# Substitutions in a nanobody designed against DnaC

The target was the DNA replication protein DnaC from Chromatiaceae: MCRGYAQRFEALRQRGSSLLLVGGPGTGKTHLACAILTEVIRTGRTGLLMSISGALRMLRDAYSPVAKRSEIESFALLTTPDLLVLDEVGVAIGTDAKRRAMLFDVLNARYGEMRPTILIGNLTAAEMETYLGERIMDRLLETGSPIVSFTWPSYRRSGCVV

The starting nanobody, numbered sequentially rather than by an antibody scheme, was: QVQLVESGGGLVQPGGSLRLSCAASGFTVGDHDMYWVRQAPGKGPEWLSHMSGGSGDTKYTDSVKGRFTISRDNAKNTLYLQMNSLKPDDTAVYYCVARIRDRFPIEYWGQGTQVTVSS

Here is the predicted structure of the unmutated complex.
């Protein structure tokens, strides 16, 4: 049986699930997510790709009195696409409770509308769990969200001595 | 830490054979569902073959049934894919995939090995 990118998206949508892509840098995680996104858009659905730090910064900046977008508008930009891809999870160290709460609100709203999210990080599954926190991870378990881990040996070649 | 390392890819003539290996560490191959998946240029991943943890029951997609054989060697903790009667359409990167339930059900993917079937 051939499993295409659109079939992966439809399986996630039917369960209200997200997809977590973890593993070392240069392991093709972003390329896989972009391929899924491209196929989803080709079928007439909407999609958005951005860094998680960029998404959270957009939500934070909406509180400014001179903000171009309101908080409601910024939230809708992240919750309305049929597929959201958040890249670089874990790059911006500083996993304060406010950031996790904003991320939980986005993910929770998307789950309620059966809109999958792909989270990508250059980290292990355990490190992703630590970054996202217990509330988000409990929701991901409840919805049966798969974690895809790309195993890649570090670049250190056998016999390379410093 | 879980690792999967594929090997055995290369250039082969149509009609030829190759055996791919997937050396696993950090878990026991015989205890978990194992898969071979390929990705041809410009196409989505194709899940070719499955071997069940425990029982070792196997399944194949129609495009490779009768030509490819999945097997494992539990003593070496290694999964294999024997590929016979290779065609140009089999040209792809081949990945070993393990589905392991730890706290979460996790799909682990190796880095892949390139198979090129060309005259």
């Amino acid at each position: 049986m051939c499993r295409g990118y659109a079939q992966r998206f439809e399986a996630l949508r039917q369960r209200g699930s997200s997809l977590l892509l973890v593993g070392g840098p240069g392991t093709g995680k972003t390329h896989l997510a972009c391929a899924i996104l491209t196929e989803v858009i080709r079928t007439g659905r909407t999609g958005l790709l951005m860094s998680i730090s960029g998404a959270l910064r957009m939500l934070r900046d909406a509180y400014s009195p001179v903000a171009k977008r309101s908080e409601i508008e910024s939230f809708a930009l992240l919750t309305t696409p049929d597929l959201l891809v958040l890249d670089e999870v874990g790059v911006a160290i500083g996993t304060d409770a406010k950031r996790r709460a904003m991320l939980f609100d986005v993910l929770n709203a998307r789950y309620g509308e059966m809109r999958p999210t792909i989270l990508i990080g250059n980290l292990t599954a355990a490190e992703m769990e630590t970054y996202l926190g217990e509330r988000i991870m409990d929701r991901l378990l409840e919805t049966g969200s798969p974690i895809v881990s790309f195993t890649w040996p570090s670049y250190r070649r056998s016999g390379c001595v410093v | 830490q879980v690792q999967l390392v594929e090997s055995g890819g290369g250039l082969v003539q149509p009609g030829g054979s190759l055996r791919l290996s997937c050396a696993a560490s950090g878990f026991t191959v015989g205890d978990h569902d194992m898969y071979w998946v390929r990705q041809a240029p410009g196409k989505g991943p194709e899940w070719l073959s499955h071997m069940s943890g425990g029982s070792g029951d196997t399944k194949y997609t129609d495009s490779v049934k009768g030509r490819f054989t999945i097997s494992r060697d539990n003593a070496k903790n290694t999964l294999y894919l024997q590929m016979n009667s290779l065609k140009p359409d089999d040209t792809a990167v081949y990945y070993c995939v393990a589905r392991i339930r730890d706290r979460f059900p996790i799909e682990y993917w190796g880095q892949g090995t390139q198979v090129t079937v060309s005259s």

Nothing was measured; all structures and effects on binding were computed predictions.

## 1. G30S+Y108Q

Of the starting nanobody and the G30S+Y108Q design, the better predicted binder was the new design. In CDR3, Y108 had rested against target S149 and T151. Q108 hydrogen-bonded to both, including the backbone of S149, and an amide plausibly suited these small polar residues better than a ring did. Binder Q3 also gained contact with target T151, while binder Q39 lost its hydrogen bond to target Y5 and binder I106 eased away from target I147.

Position 30, in CDR1, made no lasting contact before or after, but neither substitution was tested alone. This design became the template.

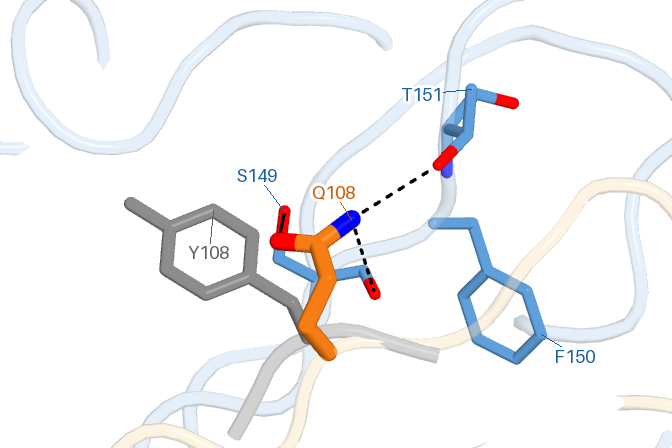
Y108Q beside target S149, F150 and T151, with the old side chain gray, the new one orange and target residues blue. Dashes in these pictures mark polar contacts in a single prediction; the description keeps to bonds found in a majority of the models.

## 2. P105R

With P105R in CDR3, the nanobody was predicted to bind about as before. Proline's packing against target G144 and P146 disappeared, but the backbone hydrogen bond to target I147 survived. This suggested that the main chain mattered more here than the side chain. The template was kept.

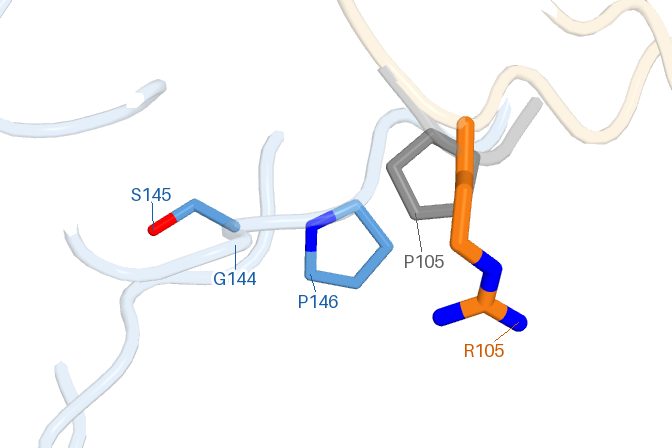
P105R with target G144, S145 and P146.

## 3. E107Y

When E107Y was introduced into the template, predicted binding was greatly weakened. E107, in CDR3, had formed a salt bridge with target R8, lain against V148 and paired its backbone with target strand residues I147 and S149. The new design could not be placed reliably on the target. Tyrosine removed the negative charge and added bulk, either of which could have upset this arrangement, and it was not carried forward.

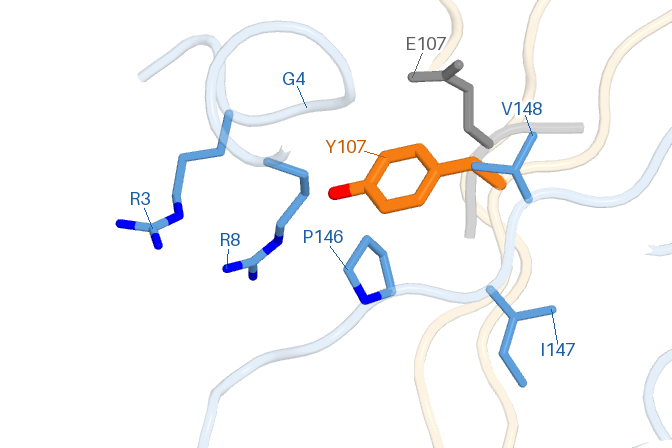
E107Y with target R3, R8, I147 and V148.

## 4. F104G

Between the template and the F104G design, the template was the better predicted binder and was retained. In CDR3, F104 had sat against a hydrophobic patch formed by the target's helical M137, L140 and L141 and its strand residue I147. Glycine only grazed L141. The lost nonpolar contact probably outweighed a new one between binder P45 and target L32.

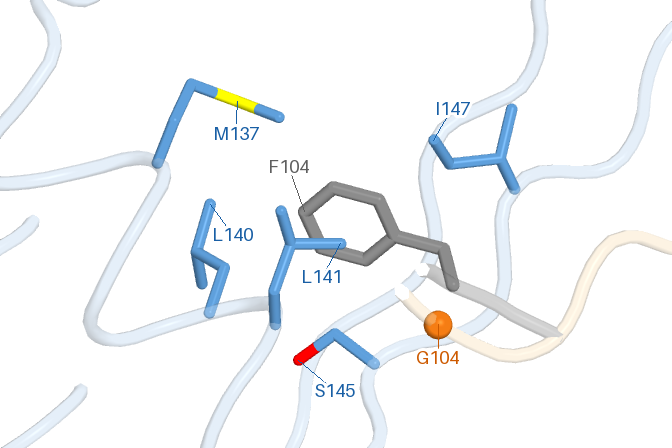
F104G with target M137, L140, L141 and I147.

## 5. R103D+F104S+I106A

Once R103D+F104S+I106A was made in CDR3, the nanobody was expected to bind far more loosely, and the design was dropped. No dependable bound structure emerged. Aspartate put a like charge where R103 had formed a salt bridge with target E129, serine removed the ring from the hydrophobic patch, and alanine shortened a residue that had brushed target I147. Their separate costs could not be resolved.

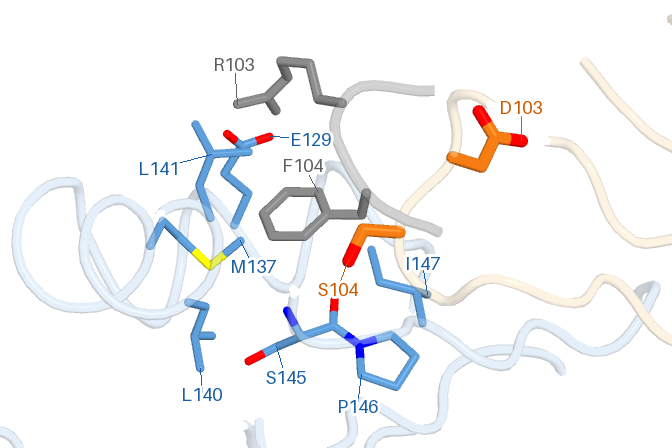
F104S and R103D laid onto the template's pose, near target E129, M137, L140, L141 and I147.

## 6. F104Y+E107D+Q108K

Introducing F104Y+E107D+Q108K weakened modelled binding sharply, leaving the binding mode uncertain and the template unchanged. Tyrosine brought a hydroxyl to the hydrophobic patch. Aspartate kept the charge of E107 but had less reach toward target R8, and lysine replaced the amide that had bonded to target S149 and T151. Any of these could have contributed, including the seemingly conservative ones.

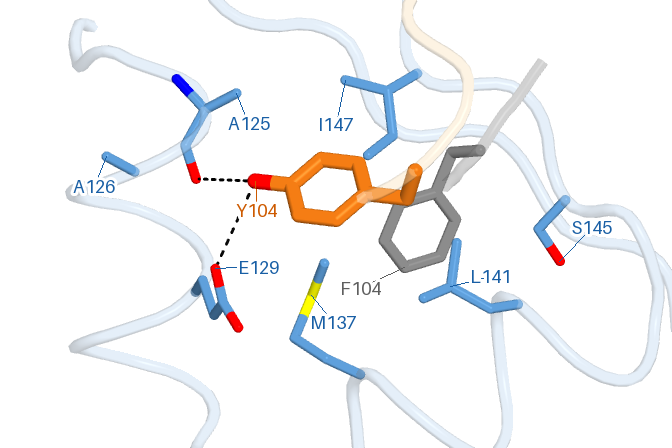
F104Y with target E129, M137, L141 and I147.

## 7. F104Q

Of the template and the F104Q design, the template was by far the better predicted binder, so it stayed. Without the ring that had covered target M137, L140, L141 and I147, no convincing complex formed. Glutamine fared worse than glycine had, perhaps because burying a polar amide among nonpolar residues cost more than leaving the space empty.

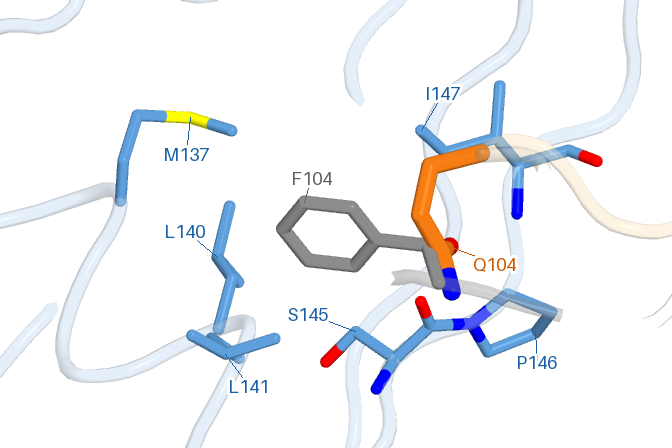
F104Q overlaid on the template's pose, with target M137, L140, L141 and I147.

## 8. R99G+I106L+Q108L

With R99G+I106L+Q108L in CDR3, the nanobody was predicted to bind much more loosely, and the design was set aside. Position 99 had no stable contact either way. L106 packed more fully against target I147, but L108 lost glutamine's hydrogen bonds and merely skimmed target S149. The nanobody shifted, its P45 meeting target L32 and its W109 losing a backbone hydrogen bond to target T151. Losing the polar contacts at 108 was a plausible cause, though glycine may also have loosened the loop.

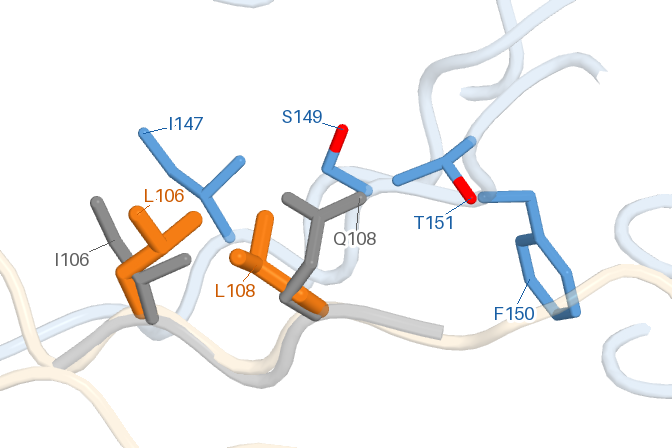
Q108L and I106L with target I147, S149, F150 and T151.

## 9. P105S+I106V

When P105S+I106V was introduced, predicted binding was essentially unchanged, and the template stood. S105 gave up proline's contacts with target G144 and P146 but kept the backbone bond to I147. V106 lightly touched target I147 and S149, remaining as marginal as isoleucine had been. Both positions appeared to tolerate some side-chain variation.

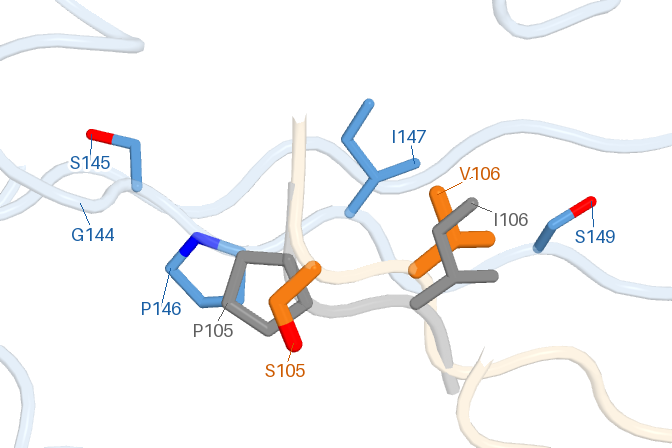
P105S and I106V with target G144, P146, I147 and S149.

## 10. F104S+E107W+Q108I

Against F104S+E107W+Q108I, the template was much the better predicted binder and was kept. The design had no trustworthy placement. It put a small polar residue at the hydrophobic patch, a bulky neutral one opposite target R8, and a nonpolar one beside target S149 and T151. Each looked like a chemical mismatch, but none was isolated.

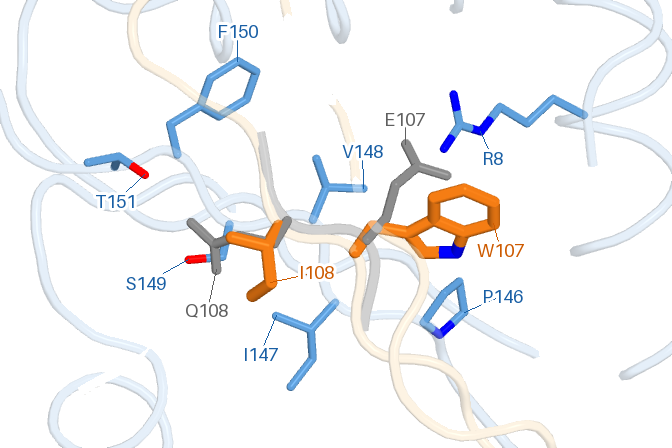
E107W and Q108I laid onto the template's pose, with target R8, V148, S149 and T151.

## 11. F104W+P105Y+E107N

Once F104W+P105Y+E107N was made, computed binding became far looser, with no well-defined complex, and the design was discarded. Asparagine could not preserve the salt bridge to target R8, and adjacent large rings may have crowded the hydrophobic patch and target G144 and P146. The combined result could not show whether any one substitution was harmful by itself.

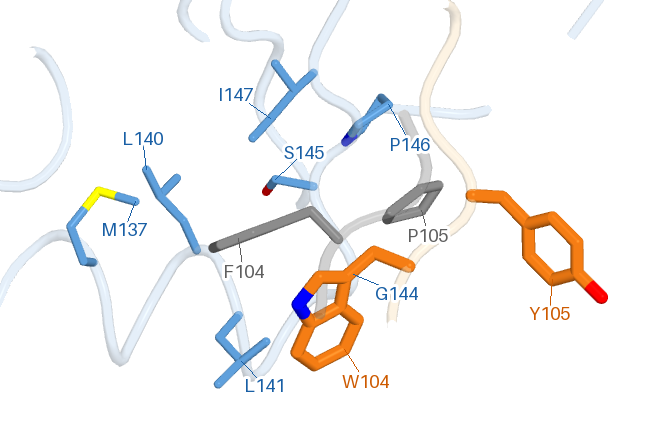
F104W and P105Y overlaid on the template's pose, with target M137, L141, G144, P146 and I147.

## 12. R103Y

Introducing R103Y greatly weakened predicted binding, so the template remained. Tyrosine could not replace the salt bridge between R103 and target E129, and the nanobody no longer settled into a clear orientation. This single substitution showed that the position mattered, probably through its positive charge, although a poorly fitting ring was also possible.

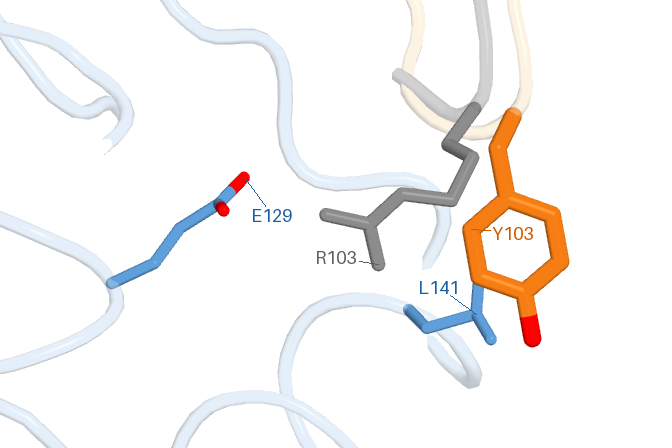
R103Y with target E129 and L141.

## 13. D102T+F104W+P105R

Of the template and the D102T+F104W+P105R design, the better predicted binder was the new design, which became the template. Like phenylalanine, W104 lay against target M137, L141 and I147, but it also packed against and hydrogen-bonded to E129. An indole offers a broad nonpolar face and an NH donor, which plausibly suited a hydrophobic patch with an acidic rim.

R105 traded proline's packing for a hydrogen bond to the backbone of target G144 and kept its pairing with I147. Binder Q39 regained its bond to target Y5, while CDR3 position 102 still made no persistent contact. P105R alone had been neutral, which pointed toward tryptophan, but D102T or a joint effect could not be excluded.

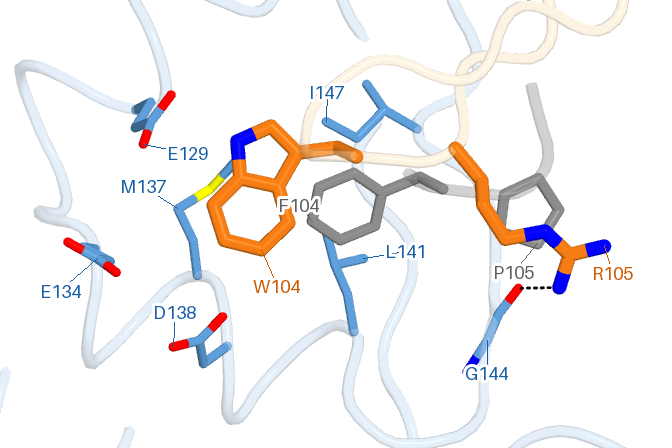
F104W and P105R with target E129, M137, L141, G144 and I147.

## 14. R99E

With R99E, the nanobody was predicted to bind more tightly. R99 had found no steady partner, whereas E99 formed a salt bridge with target R3. That arginine also gained a hydrogen bond with binder Y35 and a salt bridge with binder E107, while binder W104 added contact with target S145. Reversing the charge probably made this part of the nanobody welcoming to R3. This design became the template.

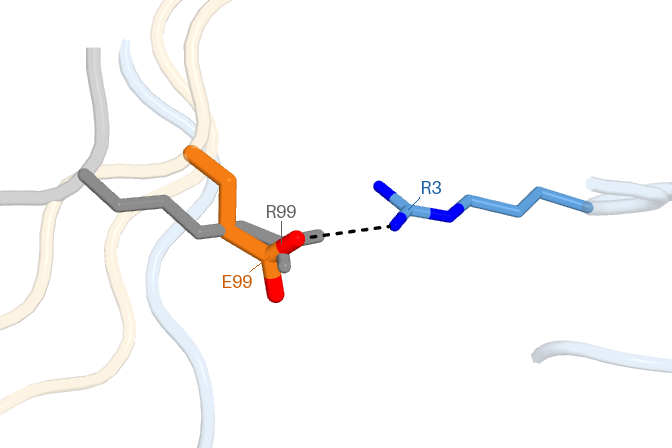
R99E with target R3.

## 15. Y35F+E99Q

When Y35F+E99Q was introduced, predicted binding was weakened, and the template was retained. In CDR1, F35 still lay against target M1 but lacked the hydroxyl for tyrosine's hydrogen bond to target R3. Q99 made only glancing contact with R3 in place of the salt bridge. Both substitutions roughly preserved shape, suggesting that the polar interactions mattered, though their shares were unknown.

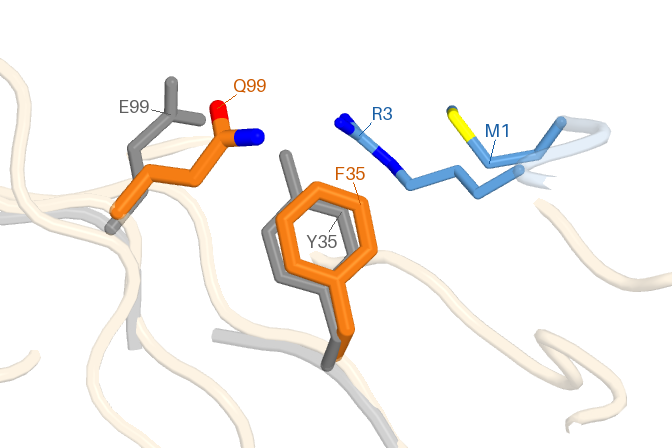
Y35F and E99Q with target M1 and R3.

## What this target wanted from a binder

The best design overall was design 14, carrying G30S+R99E+D102T+F104W+P105R+Y108Q. It was predicted to bind far better than the starting nanobody, with a confidently modelled interface.

Its sequence was: QVQLVESGGGLVQPGGSLRLSCAASGFTVSDHDMYWVRQAPGKGPEWLSHMSGGSGDTKYTDSVKGRFTISRDNAKNTLYLQMNSLKPDDTAVYYCVAEIRTRWRIEQWGQGTQVTVSS

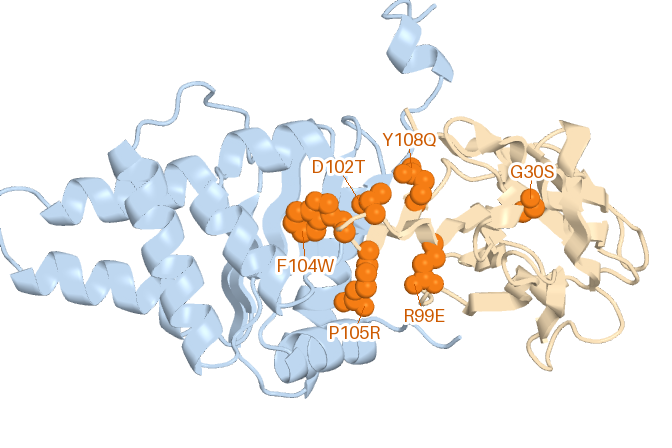
The whole final complex, with the target pale blue, the binder pale orange and side chains that differ from the start as orange spheres.

The predictions favored an interface carried mainly by CDR3 and the adjoining framework, with the backbones of binder residues 105, 107 and 109 paired along target I147, S149 and T151. At binder position 104, they favored phenylalanine or, in the best design, tryptophan against the hydrophobic patch. Around it they favored complementary polar groups: arginine at 103 for target E129, glutamate at 107 for target R8 and R3, glutamate at 99 with tyrosine at 35 for target R3, and glutamine at 108 for target S149 and T151. Binder positions 105 and 106 allowed more freedom.

The predictions argued against glycine or glutamine at 104 and against replacing the charged residues at 103 or 107 with tyrosine. On the less direct evidence of combined substitutions, they also disfavored aliphatic residues at 108 and removing the charge and hydroxyl that held target R3.